# Side chains at the interface of a minibinder and a Ferrovum integrase

The target is a site-specific integrase from Ferrovum, possibly a single domain of it.

Target sequence: MSDKPRHSKRYGLSKLDPQWREKIFASLHSQRLKLAVAVLSCSGCRPAELERGVIVRFHNNQLQLGIYGSKVDAQTGRGQPVRLLVVDQSRTWAQFLISELCRHESRHMTIKYDAGGISQRLREKSREIWPRRKTLISGYTYRHFMGKSMKESGETAEKIAVTLGHASDFSQGCYGRSGSGKRSAGQHGILAAGATNPVRHSPKTDRLERFIKPVEKNASSVESVGNCSRFST

Starting binder: MSHEYYEIEFLVEHKGNNYYVWASLDVEDDDIDVILSIFNLDDPDVSDDDLEDDEELVKVVVKKADKIIDELFS

Modelled complex:
Amino acid sequence: MSDKPRHSKRYGLSKLDPQWREKIFASLHSQRLKLAVAVLSCSGCRPAELERGVIVRFHNNQLQLGIYGSKVDAQTGRGQPVRLLVVDQSRTWAQFLISELCRHESRHMTIKYDAGGISQRLREKSREIWPRRKTLISGYTYRHFMGKSMKESGETAEKIAVTLGHASDFSQGCYGRSGSGKRSAGQHGILAAGATNPVRHSPKTDRLERFIKPVEKNASSVESVGNCSRFST
Amino acid sequence: MSHEYYEIEFLVEHKGNNYYVWASLDVEDDDIDVILSIFNLDDPDVSDDDLEDDEELVKVVVKKADKIIDELFS
């Protein structure tokens, strides 16, 4: 086994206060933080993508987000270098973005926030609003919720993969439209998603994706940490 | 400060049902915060929120996640 010290692991489930994004957004005072959290709420982008800068635009009565991928490997074809999201406008954070964009003659801006910083500020707000919650809400909570909500809404594997910036449809299609009546269904807010690269079927080297296909038997003892690097890079 | 994000997924068979698990890992130094979502592949109409109340299932899921994460950082 590894000689490294054990990591301290805290396990949380994805069950959240039904209005968790609204409550966090309402608690924010800093304009810069409001812009950053609004982008996370609309897109579920990685904190590293927000750090690089997310382009937001209000054009043709659409709220659009342009995201440069942080987990792109040209050698393996992993990740989407650029994705464009058209998002629901009805939420408070979307209306806030539109209002801010309308102050610019060009009707677009680049929103940036330090990845570590946004996660730290969100953990502070999480502790203030839900002091008894076992795990803290952070920047990656928005991304996890985006994926959960899209899966439970029965969105197509391709749309989910594009939204999350994945180059392949790997496991996304296993759920179909199973989640139409579920609590998080319909909350994701993604109206349309497009990417520069076609979404392809998962690479043959991903052992987890083989387990998900309906025709394959479970290999219940086999998930390797080595393959998880493709999800982190 | 080291701050890394991972996503893992795996299957669990429990009491005759097949479950897909999707997990997000927020790694900062020696601390890992894990967010889990559980999906019943054999009964897809059951929500993750309801599955998360099944303490036996959650135990099995966490045990498997723990093993995978330990291997990831070995």

All structures and binding outcomes described here were computed, not measured.

## The third strand and its neighbours

The first candidate was D30L/D53E. The binder's loop residue Asp30 made a backbone hydrogen bond with target Ser8, while Asp53, in its first helix, formed a salt bridge with target Lys15. Predicted binding was greatly reduced against the baseline, the best design so far, which here was the starting binder. No reliable binding arrangement emerged, and the loss could not be assigned to either edit.

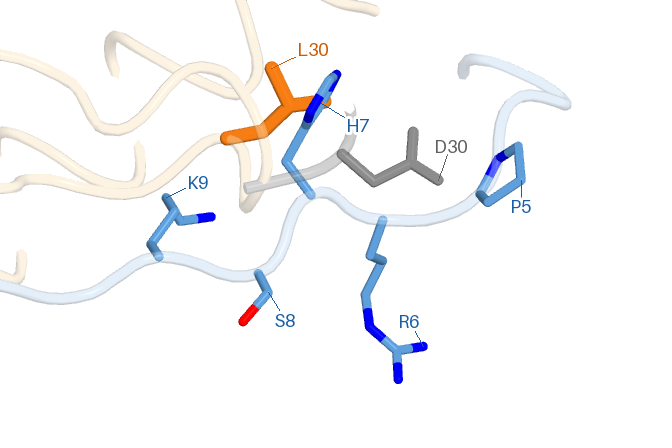
D30L overlaid on the baseline pose near target His7, Ser8 and Lys9, with the old side chain gray, the new one orange and target residues blue. Each close-up shows one of several predicted models, with close polar atoms joined by dashes; the description keeps to bonds found in a majority of the models.

V34H changed a residue of the binder's third strand that paired its backbone with target Arg10 and Gly12 and rested against Tyr11. The predicted effect was strongly negative, and the binder's placement became uncertain. Valine favors strands, so the larger, polar histidine may have disturbed both the pairing and the fit against the target's ring.

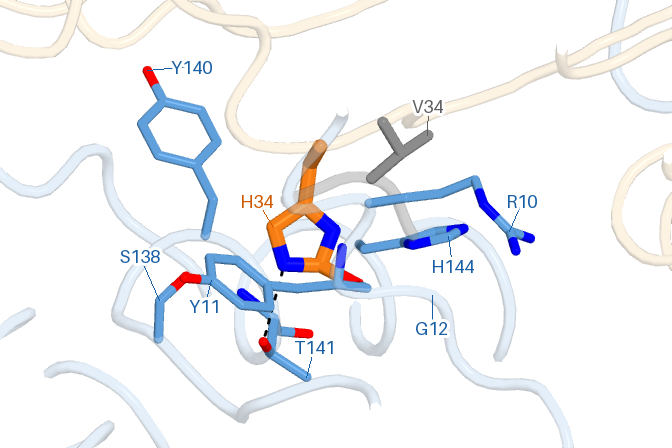
V34H with target Arg10, Tyr11, Gly12 and His144.

## The face of the sheet

Y6V shortened a first-strand residue that only grazed target Tyr140. This candidate was far inferior by the score and had no dependable pose. So faint a contact did not explain so large a loss.

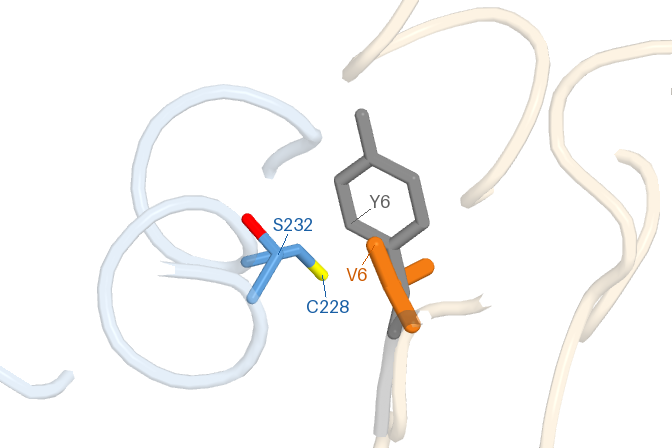
Y6V overlaid on the baseline pose, with target Cys228 and Ser232.

I8M/W22H/I35H touched each of the binder's strands. Ile8 had no lasting target contact, Trp22 lay against target His144, Gly147, Lys148 and Lys151, and Ile35 met target Ser14, Thr141 and His144. Predicted binding was sharply reduced, with no trustworthy complex. Replacing hydrophobic side chains with histidines plausibly weakened the packing around target His144, though no edit was tested alone.

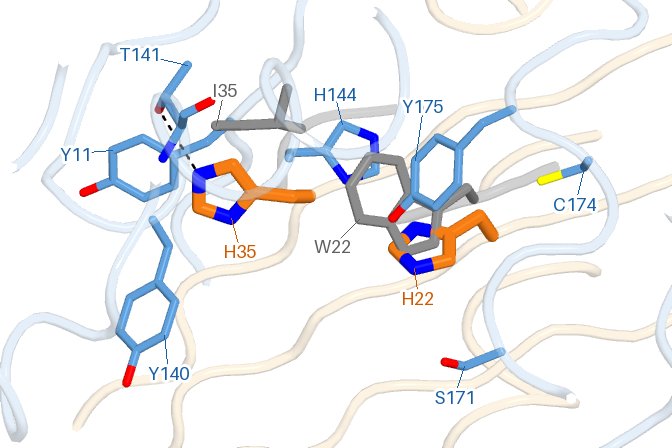
I35H and W22H with target Tyr140, Thr141, His144 and Tyr175.

Y6N/I35F returned to the binder's Tyr6, at the edge of target Tyr140, and Ile35, beside target Thr141 and His144. The predicted effect was negative. Asn6 touched target Lys71, and Phe35 spread across target Tyr11, Gly12, Leu13, Tyr140, Thr141 and His144. The binder shifted, and its Tyr5 lost target Lys71 and Tyr140 while its Tyr20 left target Tyr175. The bulky ring may have gained local contacts at the expense of the overall fit, but Y6N could also have been responsible.

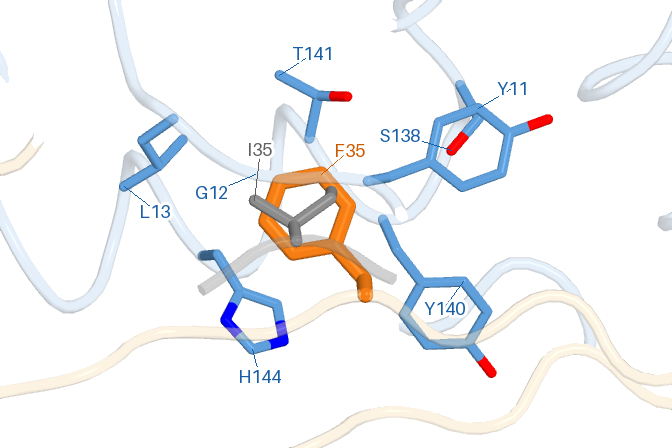
I35F with target Tyr11, Leu13, Tyr140, Thr141 and His144.

## Strand pairing and the basic patch

I32E/L36K placed charges in the third strand. The binder's Ile32 had leaned on target His7 and Lys9, and Leu36 on target Tyr11 and Leu13, with both backbones hydrogen-bonded to that same stretch. The candidate was much inferior by the score, and its position could not be predicted reliably. Charged groups probably suited this closely packed seam less well than hydrophobic ones.

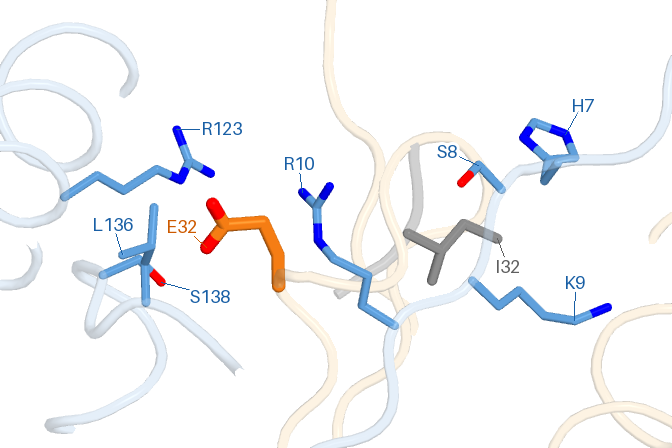
I32E overlaid on the baseline pose, with target His7, Ser8, Lys9 and Arg10.

In E7Y/E71V, the binder gave up Glu7, which hydrogen-bonded to target Tyr140 and formed a salt bridge with Arg143, and Glu71, a second-helix residue with no persistent target contact. Predicted binding was heavily reduced, leaving no credible pose. Loss of the salt bridge was a reasonable suspect, although E71V may have contributed.

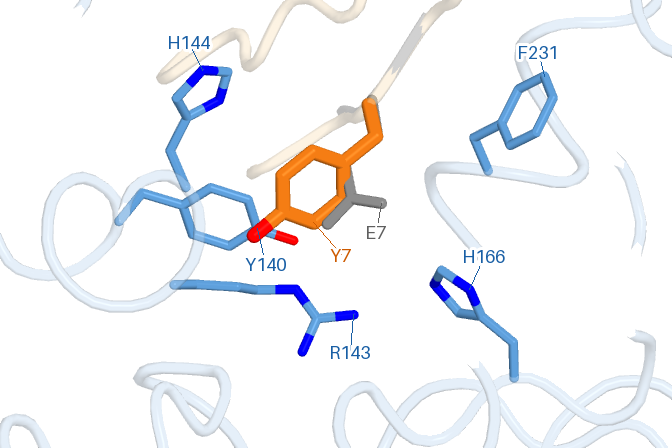
E7Y overlaid on the baseline pose, with target Tyr140, Arg143 and His166.

## The end of the second helix

F73L replaced a binder ring that rested on target His7. Predicted binding was improved, and this candidate became the baseline. Leu73 kept the His7 contact, and elsewhere binder Glu52 gained a salt bridge with target Lys148. An aliphatic side chain seemed sufficient here, though the local contacts did not show why it was preferred.

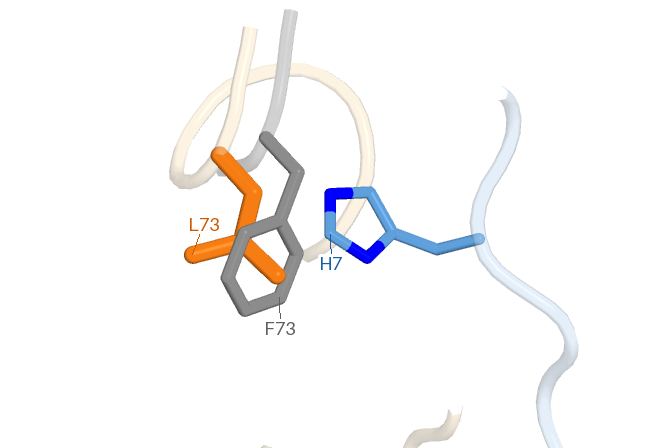
F73L beside target His7.

## The sheet against the target's helices

L11I/I35R altered the binder's Leu11, which touched target Leu208 and Phe211, and Ile35, which met target Ser14, Thr141 and His144. The predicted effect was markedly negative. Ile11 retained only Leu208. Arg35 hydrogen-bonded to target Thr141 and the Leu136 backbone but came close to target Arg133, and the binder's loop lost contacts with target Gly181 and Lys182. Repulsion between the arginines may have outweighed the new bonds, although the effect of L11I could not be separated.

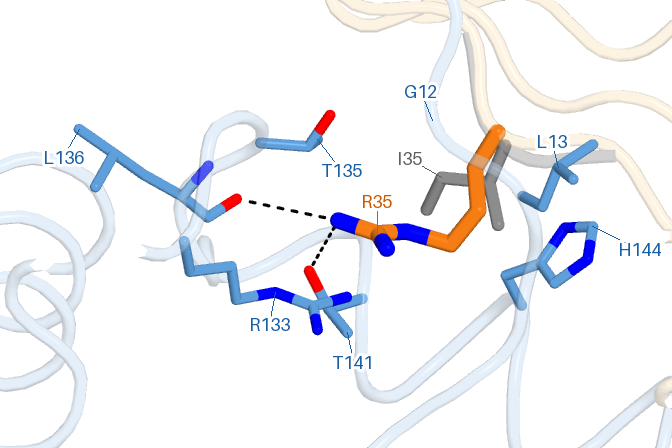
I35R with target Arg133, Leu136, Thr141 and His144.

E7R/E28F/F39D rearranged the charges on the binder's sheet. In the baseline, Glu7 engaged target Arg143 and His166, Glu28 paired with target Arg123, and Phe39 lay against target Lys151, Glu152 and Tyr175. The candidate was inferior by the score. Arg7 merely brushed target Ser229 and Phe231, Phe28 touched Arg123 without a salt bridge, and Asp39 left the ring's former partners to pair with target Lys182. As with E7Y, the result was consistent with target Arg143 favoring an acidic partner, without isolating that cause.

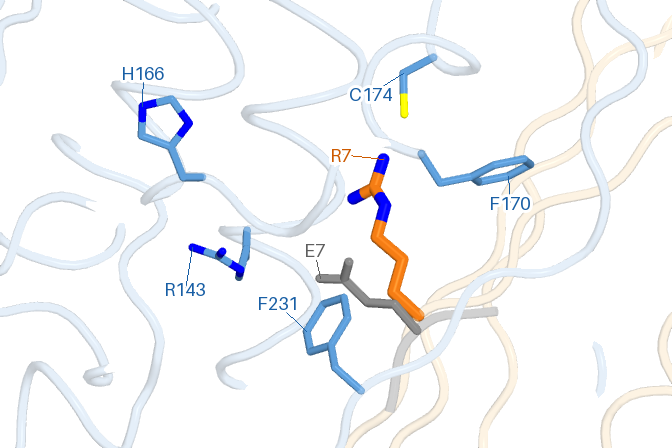
E7R with target Arg143, His166 and Phe231.

E9D/F10Y/I35L combined conservative edits. The binder's Glu9 touched target Phe170, Phe10 had no regular target contact, and Ile35 still sat by target Ser14, Thr141 and His144. The predicted effect was positive, so all three edits joined F73L in the baseline. Asp9 reached target Ser171 as well as Phe170, while Tyr10 stayed out of the interface. Leu35 contacted target Leu13, Ser14, Tyr140 and His144. Leucine may have fitted because it offered a new shape without the polarity of histidine, bulk of phenylalanine or charge of arginine, but the gain belonged to the combination.

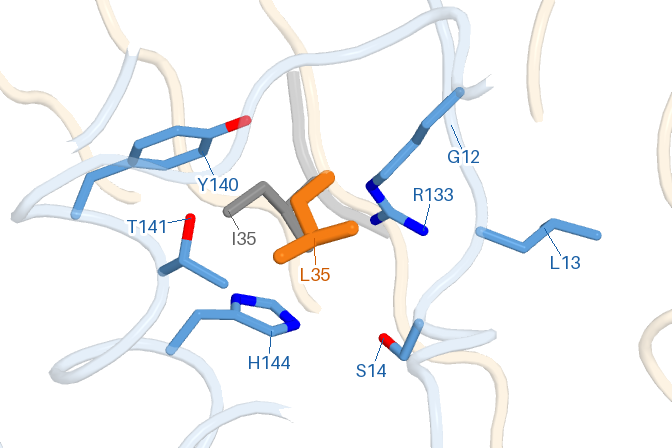
I35L with target Leu13, Ser14, Tyr140 and His144.

## Around target Tyr175

Y20F removed the hydroxyl from a second-strand residue that hydrogen-bonded to the backbone of target Ser171 and touched Tyr175 and Leu208. Predicted binding was essentially unchanged, and the baseline kept Tyr20. Phe20 settled against target Ser171 and Cys174, suggesting that other packing could make up for the hydrogen bond.

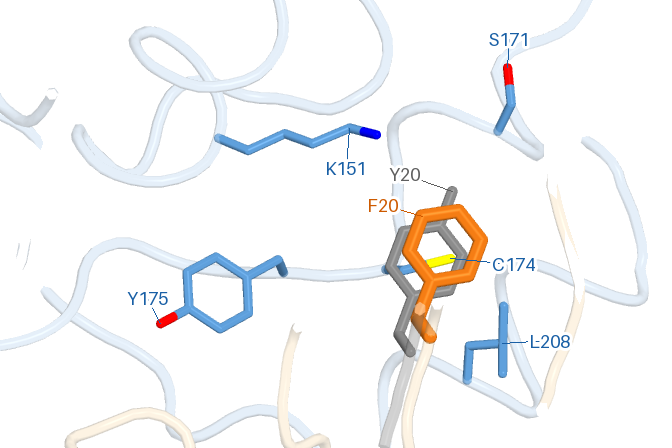
Y20F with target Ser171, Cys174, Tyr175 and Leu208.

L41V trimmed a binder loop residue that contacted target Phe211. The predicted effect was about neutral, and the edit was not kept. Val41 touched target Tyr175 instead, apparently trading one aromatic neighbour for another.

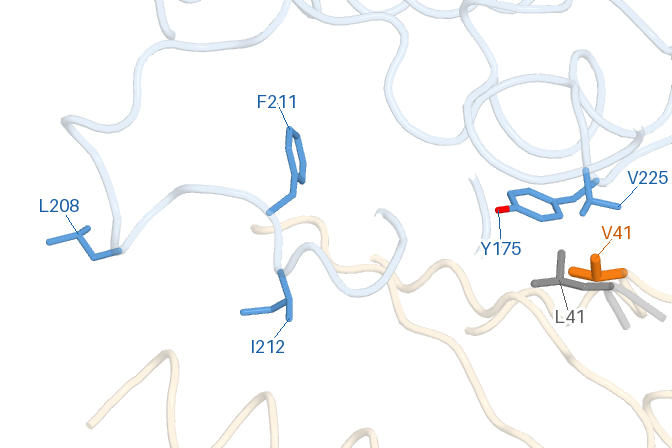
L41V with target Tyr175, Leu208 and Phe211.

## The acidic loop and the helices

S47D/D48S moved a negative charge back by one position, from the binder's first helix into the preceding loop. Ser47 had touched target Gly181. Asp48 had formed a salt bridge with target Lys148 and contacted Gly181, Lys182 and Arg183, while lying near the like-charged Glu152. The candidate was superior by the score and became the baseline. Asp47 lay against target Lys182 and bound both the backbone and the side chain of Arg183. Ser48 made only marginal contact, and binder Asp49 took up a salt bridge with target Lys148. The charges were probably better matched, even though Asp47 was also close to target Glu152.

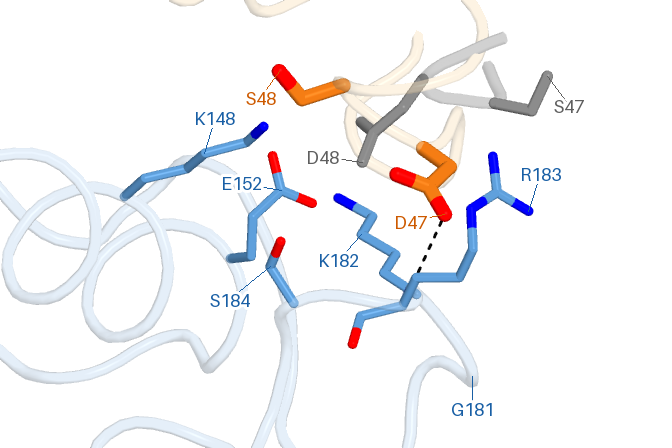
S47D and D48S with target Lys148, Glu152, Lys182 and Arg183.

L73I exchanged the binder's leucine beside target His7 for its isomer. Predicted binding was about unchanged, so Leu73 stayed. Ile73 made the same contact, suggesting that the branching of the side chain mattered little there.

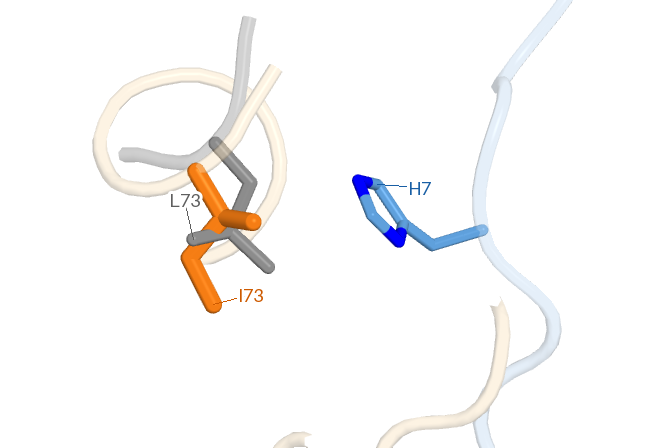
L73I beside target His7.

## What this target wants from a binder

The best design carried E9D/F10Y/I35L/S47D/D48S/F73L. It was far superior to the starting binder by the score, and its interface was predicted with confidence.

Final binder: MSHEYYEIDYLVEHKGNNYYVWASLDVEDDDIDVLLSIFNLDDPDVDSDDLEDDEELVKVVVKKADKIIDELLS

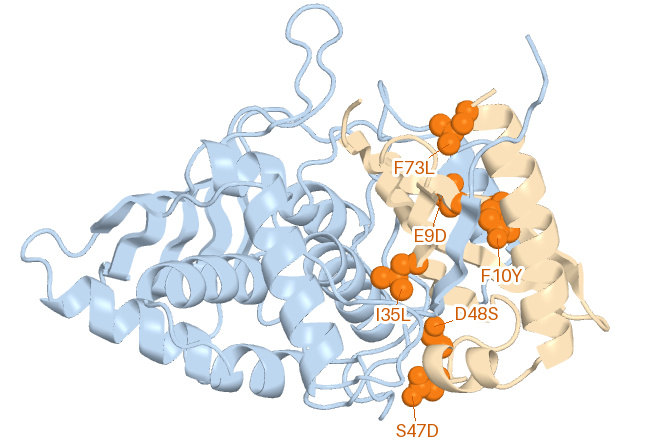
The final complex, with the target pale blue, the binder pale orange and side chains that differ from the start shown as orange spheres.

The predictions favored a binder strand paired with the target backbone from Ser8 to Ser14, carrying aliphatic side chains at binder positions 32, 34 and 36. Beside it, the best design set Leu35 and Trp22 against target His144, and Phe39 against target Lys151 and Tyr175. Binder position 20 accepted tyrosine or phenylalanine, position 41 accepted leucine or valine, and position 73 favored leucine or isoleucine over phenylalanine.

Around this hydrophobic core, the predictions favored acids facing the target's basic residues: binder Glu7 at target Arg143, Asp47 at Arg183 and Asp49 at Lys148. Further salt bridges, from binder Asp26 to target Arg123 and from Asp66 and Asp70 to target Lys9, appeared in the best design but were never varied.

The predictions argued against histidine or charged residues in the paired strand, a ring or a positive charge at binder position 35, and removal of the acid at position 7, though most of that evidence came from combined edits. They also favored keeping binder Tyr6, a reminder that a residue with little target contact may still be costly to change.